# Minibinder variants against a Myxococcaceae TfoX/Sxy family protein

A helix-borne tryptophan, with its broad indole ring, is the most distinctive residue at the site studied here on a TfoX/Sxy family protein from Myxococcaceae. All structures and outcomes are computed predictions, and no binding has been measured.

Target sequence: MPSPRPPRPGRPSRKRPSTSPTPVKAGASARGSTAGLLNLGERTSERLRAVGIPDEATLRAVGATDAYRRLKAAFPEQVSAVALYALHGALTNTHWNDFPPEVKAQMRARAEEAPPSSRRR

Starting minibinder, 90 residues: SEEDEEYTDDELDDMIYQVFWPRNPDEYAGNMSKKERDKKAKEFVKKTKNLSPKTVKRIIKLLKRHGMEKNVIKKLKKLEEELKKKEASQ

This is the structural model for those sequences.
Amino acid sequence: MPSPRPPRPGRPSRKRPSTSPTPVKAGASARGSTAGLLNLGERTSERLRAVGIPDEATLRAVGATDAYRRLKAAFPEQVSAVALYALHGALTNTHWNDFPPEVKAQMRARAEEAPPSSRRR
Amino acid sequence: SEEDEEYTDDELDDMIYQVFWPRNPDEYAGNMSKKERDKKAKEFVKKTKNLSPKTVKRIIKLLKRHGMEKNVIKKLKKLEEELKKKEASQ
Repeated sequence: MPSPRPPRPGRPSRKRPSTSPTPVKAGASARGSTAGLLNLGERTSERLRAVGIPDEATLRAVGATDAYRRLKAAFPEQVSAVALYALHGALTNTHWNDFPPEVKAQMRARAEEAPPSSRRR
Repeated sequence: SEEDEEYTDDELDDMIYQVFWPRNPDEYAGNMSKKERDKKAKEFVKKTKNLSPKTVKRIIKLLKRHGMEKNVIKKLKKLEEELKKKEASQ
């Protein structure tokens, strides 16, 4: 059974991310921030930058779960599980509200477990 | 208590965000005009008018944590009071 349609390629990492060929700091037009992603806006983009996730490529590399954990740790009063769904949806072109309740519950459970300290590689 | 078991805080957050931030759930609420916030608050009161007063109290707590504007909080406190009255006049 194919997983939900990935936003771009159905292929596992065979597509190198066209490598952000040119970081564009002004306007954030092509890749300069996460604010252009579905579910995300200026405030979330600022917070992601504050925790080391300035663009989509970085968000995709970190993953929605770890990004949410950074946001929750840094902004515990402003960040709720809805941000977790928003981050997953941003990476999969799915509106945060379109995830089934059981999928949202799974996302929350994973995010509340401490990930094993992983390698630096 | 028993009615609070019907909803987790995350489910209550879903209800809140569906009304106030349907596209950008962590967008700063202050970007809404005062008029738009008031309209959304009335919509939310309608959506929550059938919940128990204890569940509405939990919603108010969550709204405060999200930094929700005080006039919105006030409308929900009025709803909570109305629901308590309704319960008491059984």

The binder initially meets the target, including that tryptophan, Trp96, through its second helix and the following loop. Each mutant is made from and compared with the incumbent, the best design so far.

## Asp10Glu

Asp10Glu is inferior by the score to the starting design. Binder Asp10, in helix 2, forms a salt bridge with target Arg108 and lies near the like-charged target Glu112. The mutant cannot be placed reliably. Since glutamate keeps the charge, its extra length may be what fits poorly here.

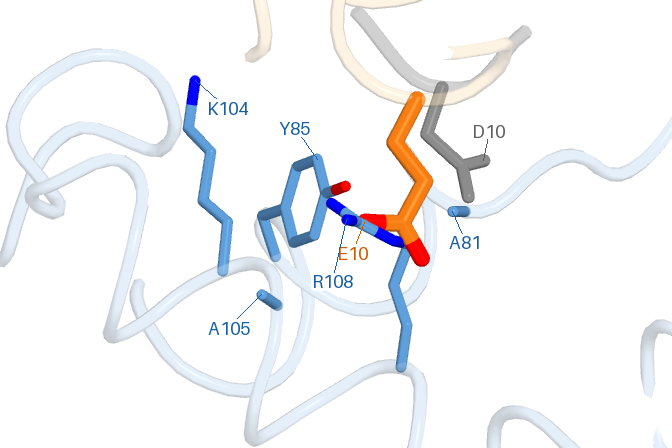
Asp10Glu overlaid on the earlier pose, with the old side chain gray, the new one orange and target residues, including Lys104 and Arg108, blue. Each close-up shows one of several predicted models, with close polar atoms joined by dashes; the discussion ignores those that don't recur across predictions.

## Arg65Trp

By the score, Arg65Trp is inferior to the incumbent. Binder Arg65, in helix 4, only grazes target Glu77, and with tryptophan the binder's position becomes uncertain. Losing a positive charge near that carboxylate could matter, although so marginal a contact explains little.

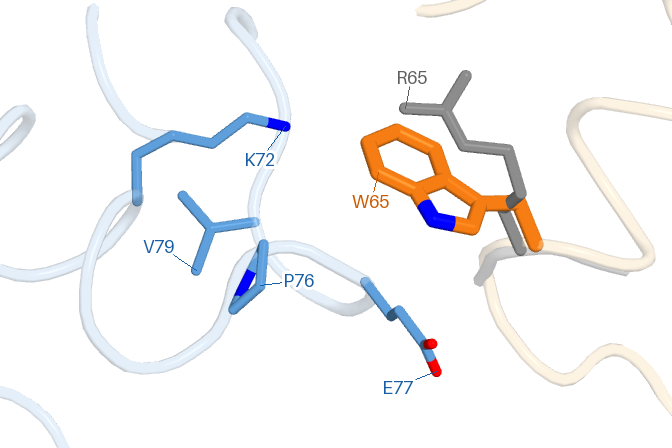
Arg65Trp overlaid on the earlier pose, near target Pro76 and Glu77.

## Tyr17Pro

The Tyr17Pro mutant scores as inferior. Binder Tyr17 extends from helix 2 to rest against target Val82 and Trp96, whereas the mutant has no dependable docking arrangement. Proline removes the aromatic surface and lacks the amide hydrogen that a helix uses, so both packing and helix shape probably suffer.

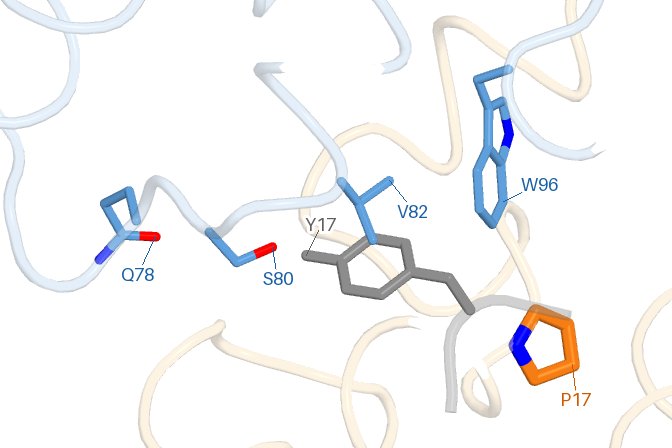
Tyr17Pro with target Ser80, Val82 and Trp96.

## Ala29Leu

Ala29Leu proves inferior by the score. Binder Ala29 sits in the loop after helix 2 without a persistent target contact, yet leucine leaves the complex poorly defined. The contacts do not explain this result.

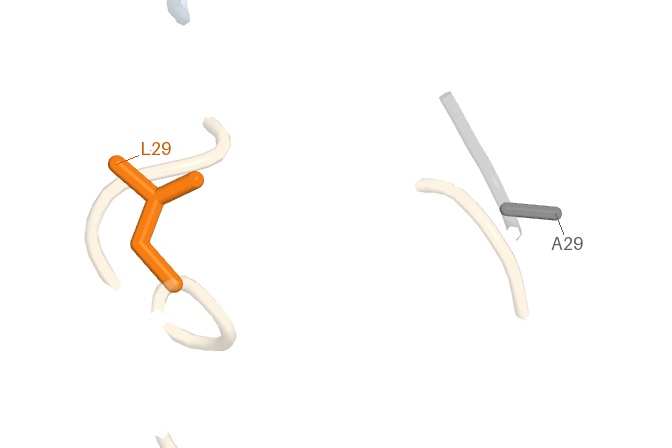
Ala29Leu overlaid on the earlier pose, with no target residue close enough to draw.

## Asp26Ser

The score rates Asp26Ser inferior to the incumbent. Binder Asp26, in the same loop, lies against target Thr44, and the serine mutant has no trustworthy placement. Serine is polar but shorter and neutral, which suggests that aspartate's reach or charge matters.

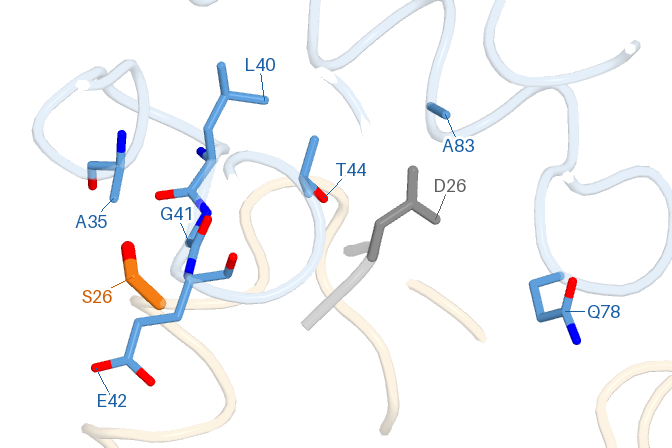
Asp26Ser overlaid on the earlier pose, near target Leu40, Gly41 and Thr44.

## Arg65His and His66Asn

Together, Arg65His and His66Asn are inferior by the score. In binder helix 4, Arg65 brushes target Glu77, while His66 has no lasting partner on the target. The double mutant docks ambiguously. A weaker positive charge at position 65 would also fit the tryptophan result, but the two mutations cannot be separated.

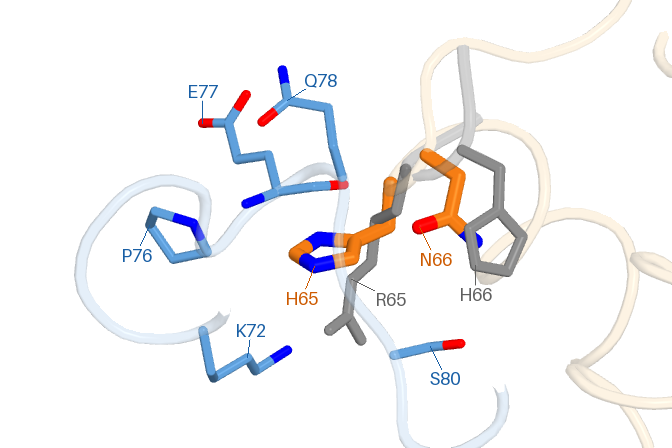
Arg65His and His66Asn overlaid on the earlier pose, near target Glu77 and Gln78.

## Gln18Ser

Gln18Ser is about level with the incumbent by the score and is not retained. Binder Gln18, in helix 2, lies against target Trp96 and Asn97 and hydrogen-bonds to the latter. The shorter serine only skims both, implying that this hydrogen bond contributes little in the starting design.

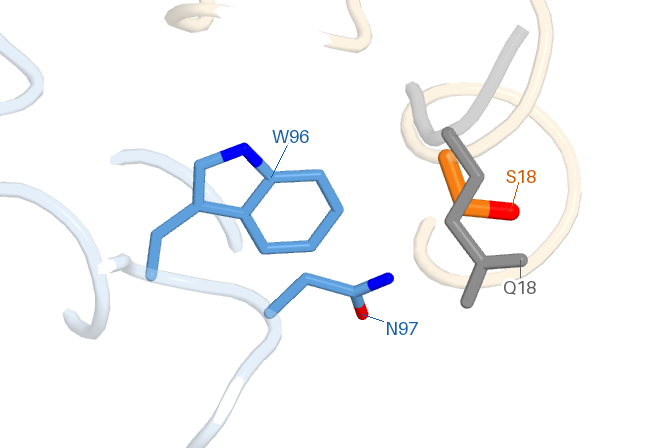
Gln18Ser with target Trp96 and Asn97.

## Asn24Tyr

With Asn24Tyr, the design is inferior by the score. Binder loop residue Asn24 sits against target Leu40, and the tyrosine mutant cannot be positioned with confidence. An aromatic ring may be too bulky where the two proteins' loops meet.

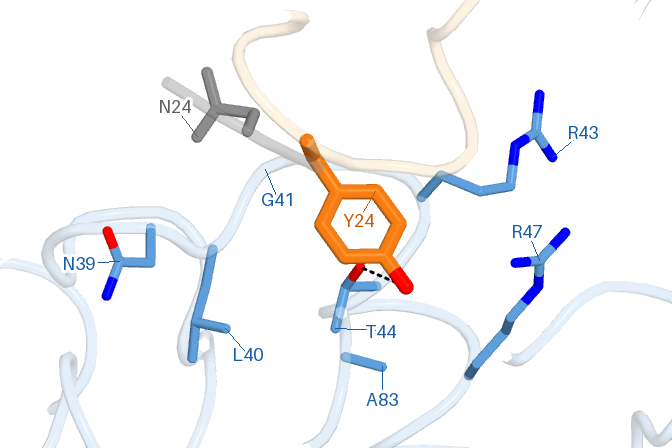
Asn24Tyr with target Asn39, Leu40 and Arg43.

## Asp13Asn

Asp13Asn comes out inferior by the score. From helix 2, binder Asp13 makes only glancing contact with target Ser80 and Val82, and the mutant's interface is unresolved. Asparagine is nearly the same size, so the loss plausibly reflects charge or altered hydrogen bonding.

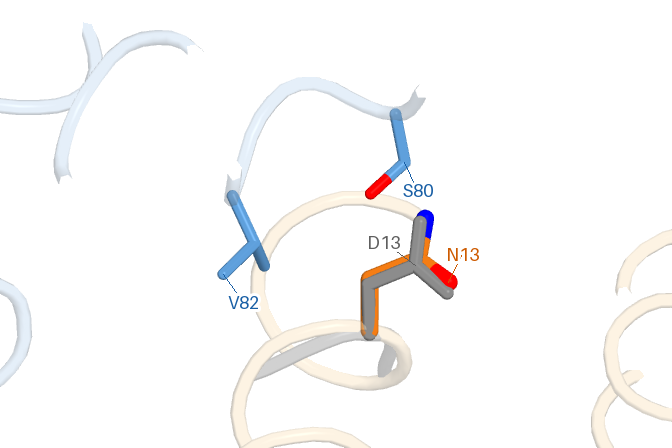
Asp13Asn overlaid on the earlier pose, near target Ser80 and Val82.

## Pro25Asn

Judged by the score, Pro25Asn is inferior. Binder Pro25 nestles among target Asn39, Val82, Ala86 and Trp96, but no reliable complex emerges with asparagine. A flexible, polar residue probably suits this largely nonpolar patch less well than a ring that also stiffens the binder loop.

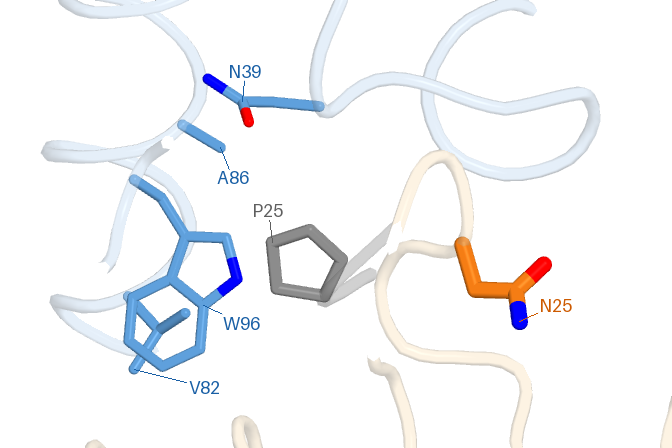
Pro25Asn overlaid on the earlier pose, near target Asn39, Val82, Ala86 and Trp96.

## Gln18Glu and Glu27Asp

The pairing of Gln18Glu and Glu27Asp is inferior by the score. Beforehand, binder Gln18 hydrogen-bonds to target Asn97, and binder loop residue Glu27 just reaches target Gly41; afterwards, the docking is uncertain. Because serine is tolerated at position 18, losing that bond is an unlikely explanation. The added charge there, or the shorter side chain at position 27, could be responsible.

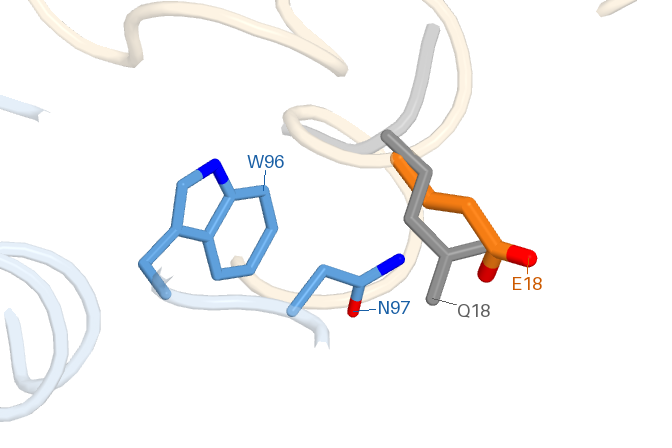
Gln18Glu with target Trp96 and Asn97.

## Asp26Leu

Asp26Leu gives a mutant that is inferior by the score. Binder Asp26 contacts target Thr44, whereas leucine yields no well-defined interface. With both a small polar and a larger nonpolar replacement disfavored, the carboxylate itself seems important.

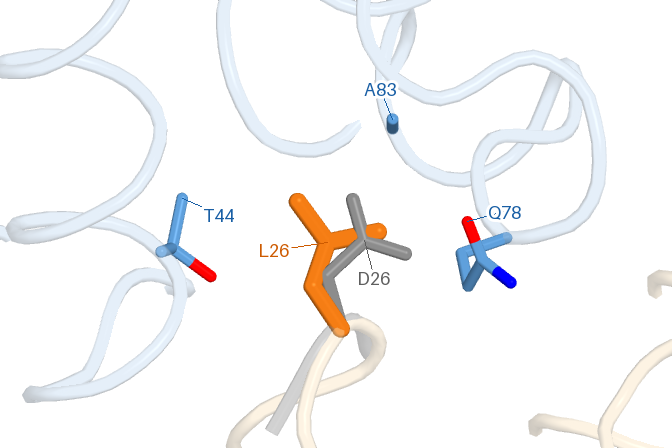
Asp26Leu with target Thr44, Gln78 and Ala83.

## Arg23Glu

Arg23Glu is far superior by the score and replaces the starting design as the incumbent. Binder loop residue Arg23 only grazes target Asn39 and Trp96, while Glu23 makes a backbone hydrogen bond to target His95. The binder shifts, its Pro22 gaining a backbone hydrogen bond to His95 and its Asp26 settling against target Leu40.

As the new bonds use the backbone, the side chain's role appears indirect. Reversing its charge may let the loop seat more comfortably at a site that contains several basic residues.

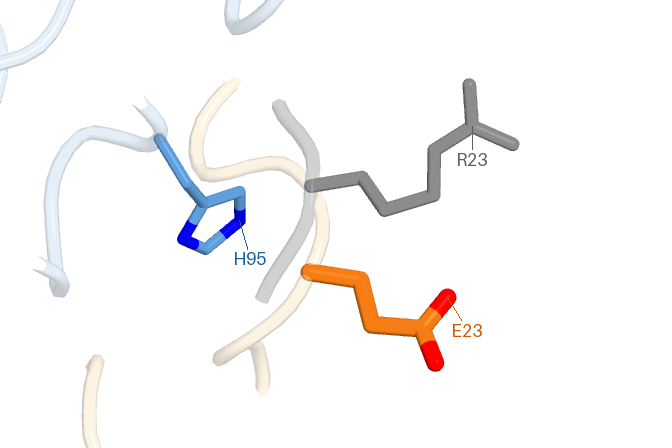
Arg23Glu with target His95.

## Asp14Pro

Against the incumbent carrying Glu23, Asp14Pro is far inferior by the score. Binder Asp14 forms a salt bridge with target Lys104, and the mutant has no credible placement. Proline cannot supply that charge and probably distorts helix 2 between the interface residues Asp10 and Tyr17.

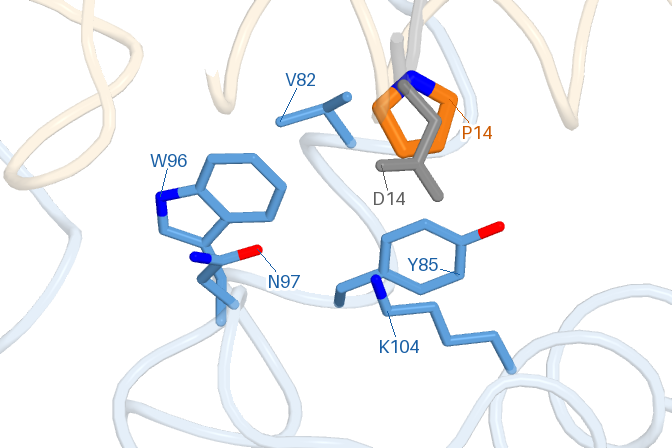
Asp14Pro with target Tyr85, Trp96 and Lys104.

## Arg37Ile and Glu82Lys

The mutant combining Arg37Ile and Glu82Lys is superior by the score, and both mutations are carried forward. These binder positions, in helices 3 and 5 respectively, have no consistent target contact before or after, although the binder shifts on the target. An effect through the binder's own fold is possible, but the contacts offer no explanation, and neither mutation can be credited alone.

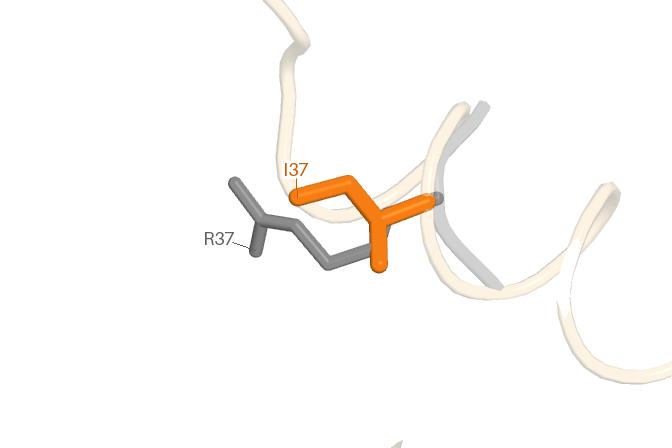
Arg37Ile, with the old binder overlaid on the new pose and no target residue close enough to draw.

## Tyr7Met

By the score, Tyr7Met is superior to the incumbent and is kept. Binder position 7 lies in the loop before helix 2, where neither tyrosine nor the more flexible methionine holds a stable contact with the target. The contacts leave this gain unexplained.

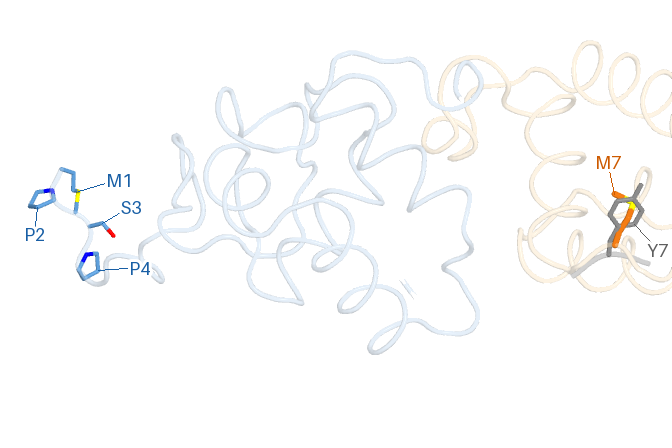
Tyr7Met with target Met1, Pro2, Ser3 and Pro4.

## Tyr7Met, Arg23Glu, Arg37Ile and Glu82Lys together

The best design of the series carries these four mutations. It is far superior to the start by the score, and its interface is predicted with confidence.

Final sequence: SEEDEEMTDDELDDMIYQVFWPENPDEYAGNMSKKEIDKKAKEFVKKTKNLSPKTVKRIIKLLKRHGMEKNVIKKLKKLEEKLKKKEASQ

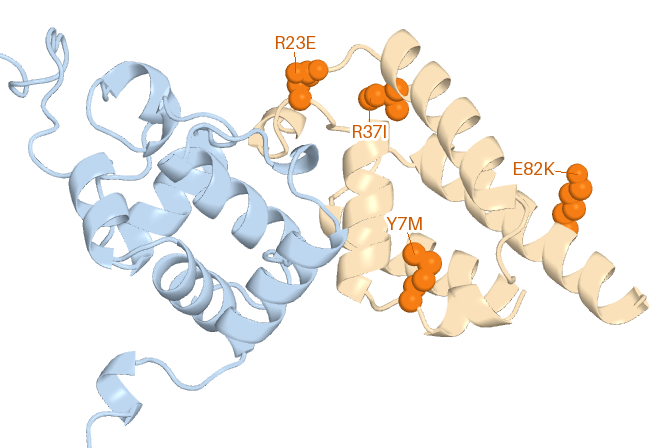
The whole final complex, with the target pale blue, the binder pale orange and the side chains that differ from the start as orange spheres.

## What the predictions favor

Along binder helix 2, the predictions favor short acidic side chains beside an aromatic one. In the final model, Asp10 lies against target Arg108 and hydrogen-bonds to the backbone of target Ala81, Asp13 hydrogen-bonds to target Ser80, and Asp14 pairs with target Lys104. Tyr17 covers target Val82 and Trp96. Gln18 meets target Asn97 but seems less demanding, since the starting design tolerates serine there.

In the following binder loop, they favor glutamate over arginine at position 23, with compact residues after it. The backbones of Pro22 and Glu23 hydrogen-bond to target His95, and that of Pro22 also to target Trp96. Asn24 bonds to the backbone of target Leu40, while Pro25 shares the nonpolar patch with Tyr17. Asp26 hydrogen-bonds to the target backbone from Gly41 through Thr44 and forms a salt bridge with target Arg43. A target helix begins there, and its exposed amide groups are natural partners for a carboxylate.

The predictions disfavor proline at binder positions 14 and 17, added bulk at 10, 24 and 29, loss of the ring at 25, and neutral replacements at 13 and 26. Keeping Arg65 also appears preferable. Outside the main contacts, they favor Met7 and the combination of Ile37 and Lys82, for reasons the modelled interface does not reveal.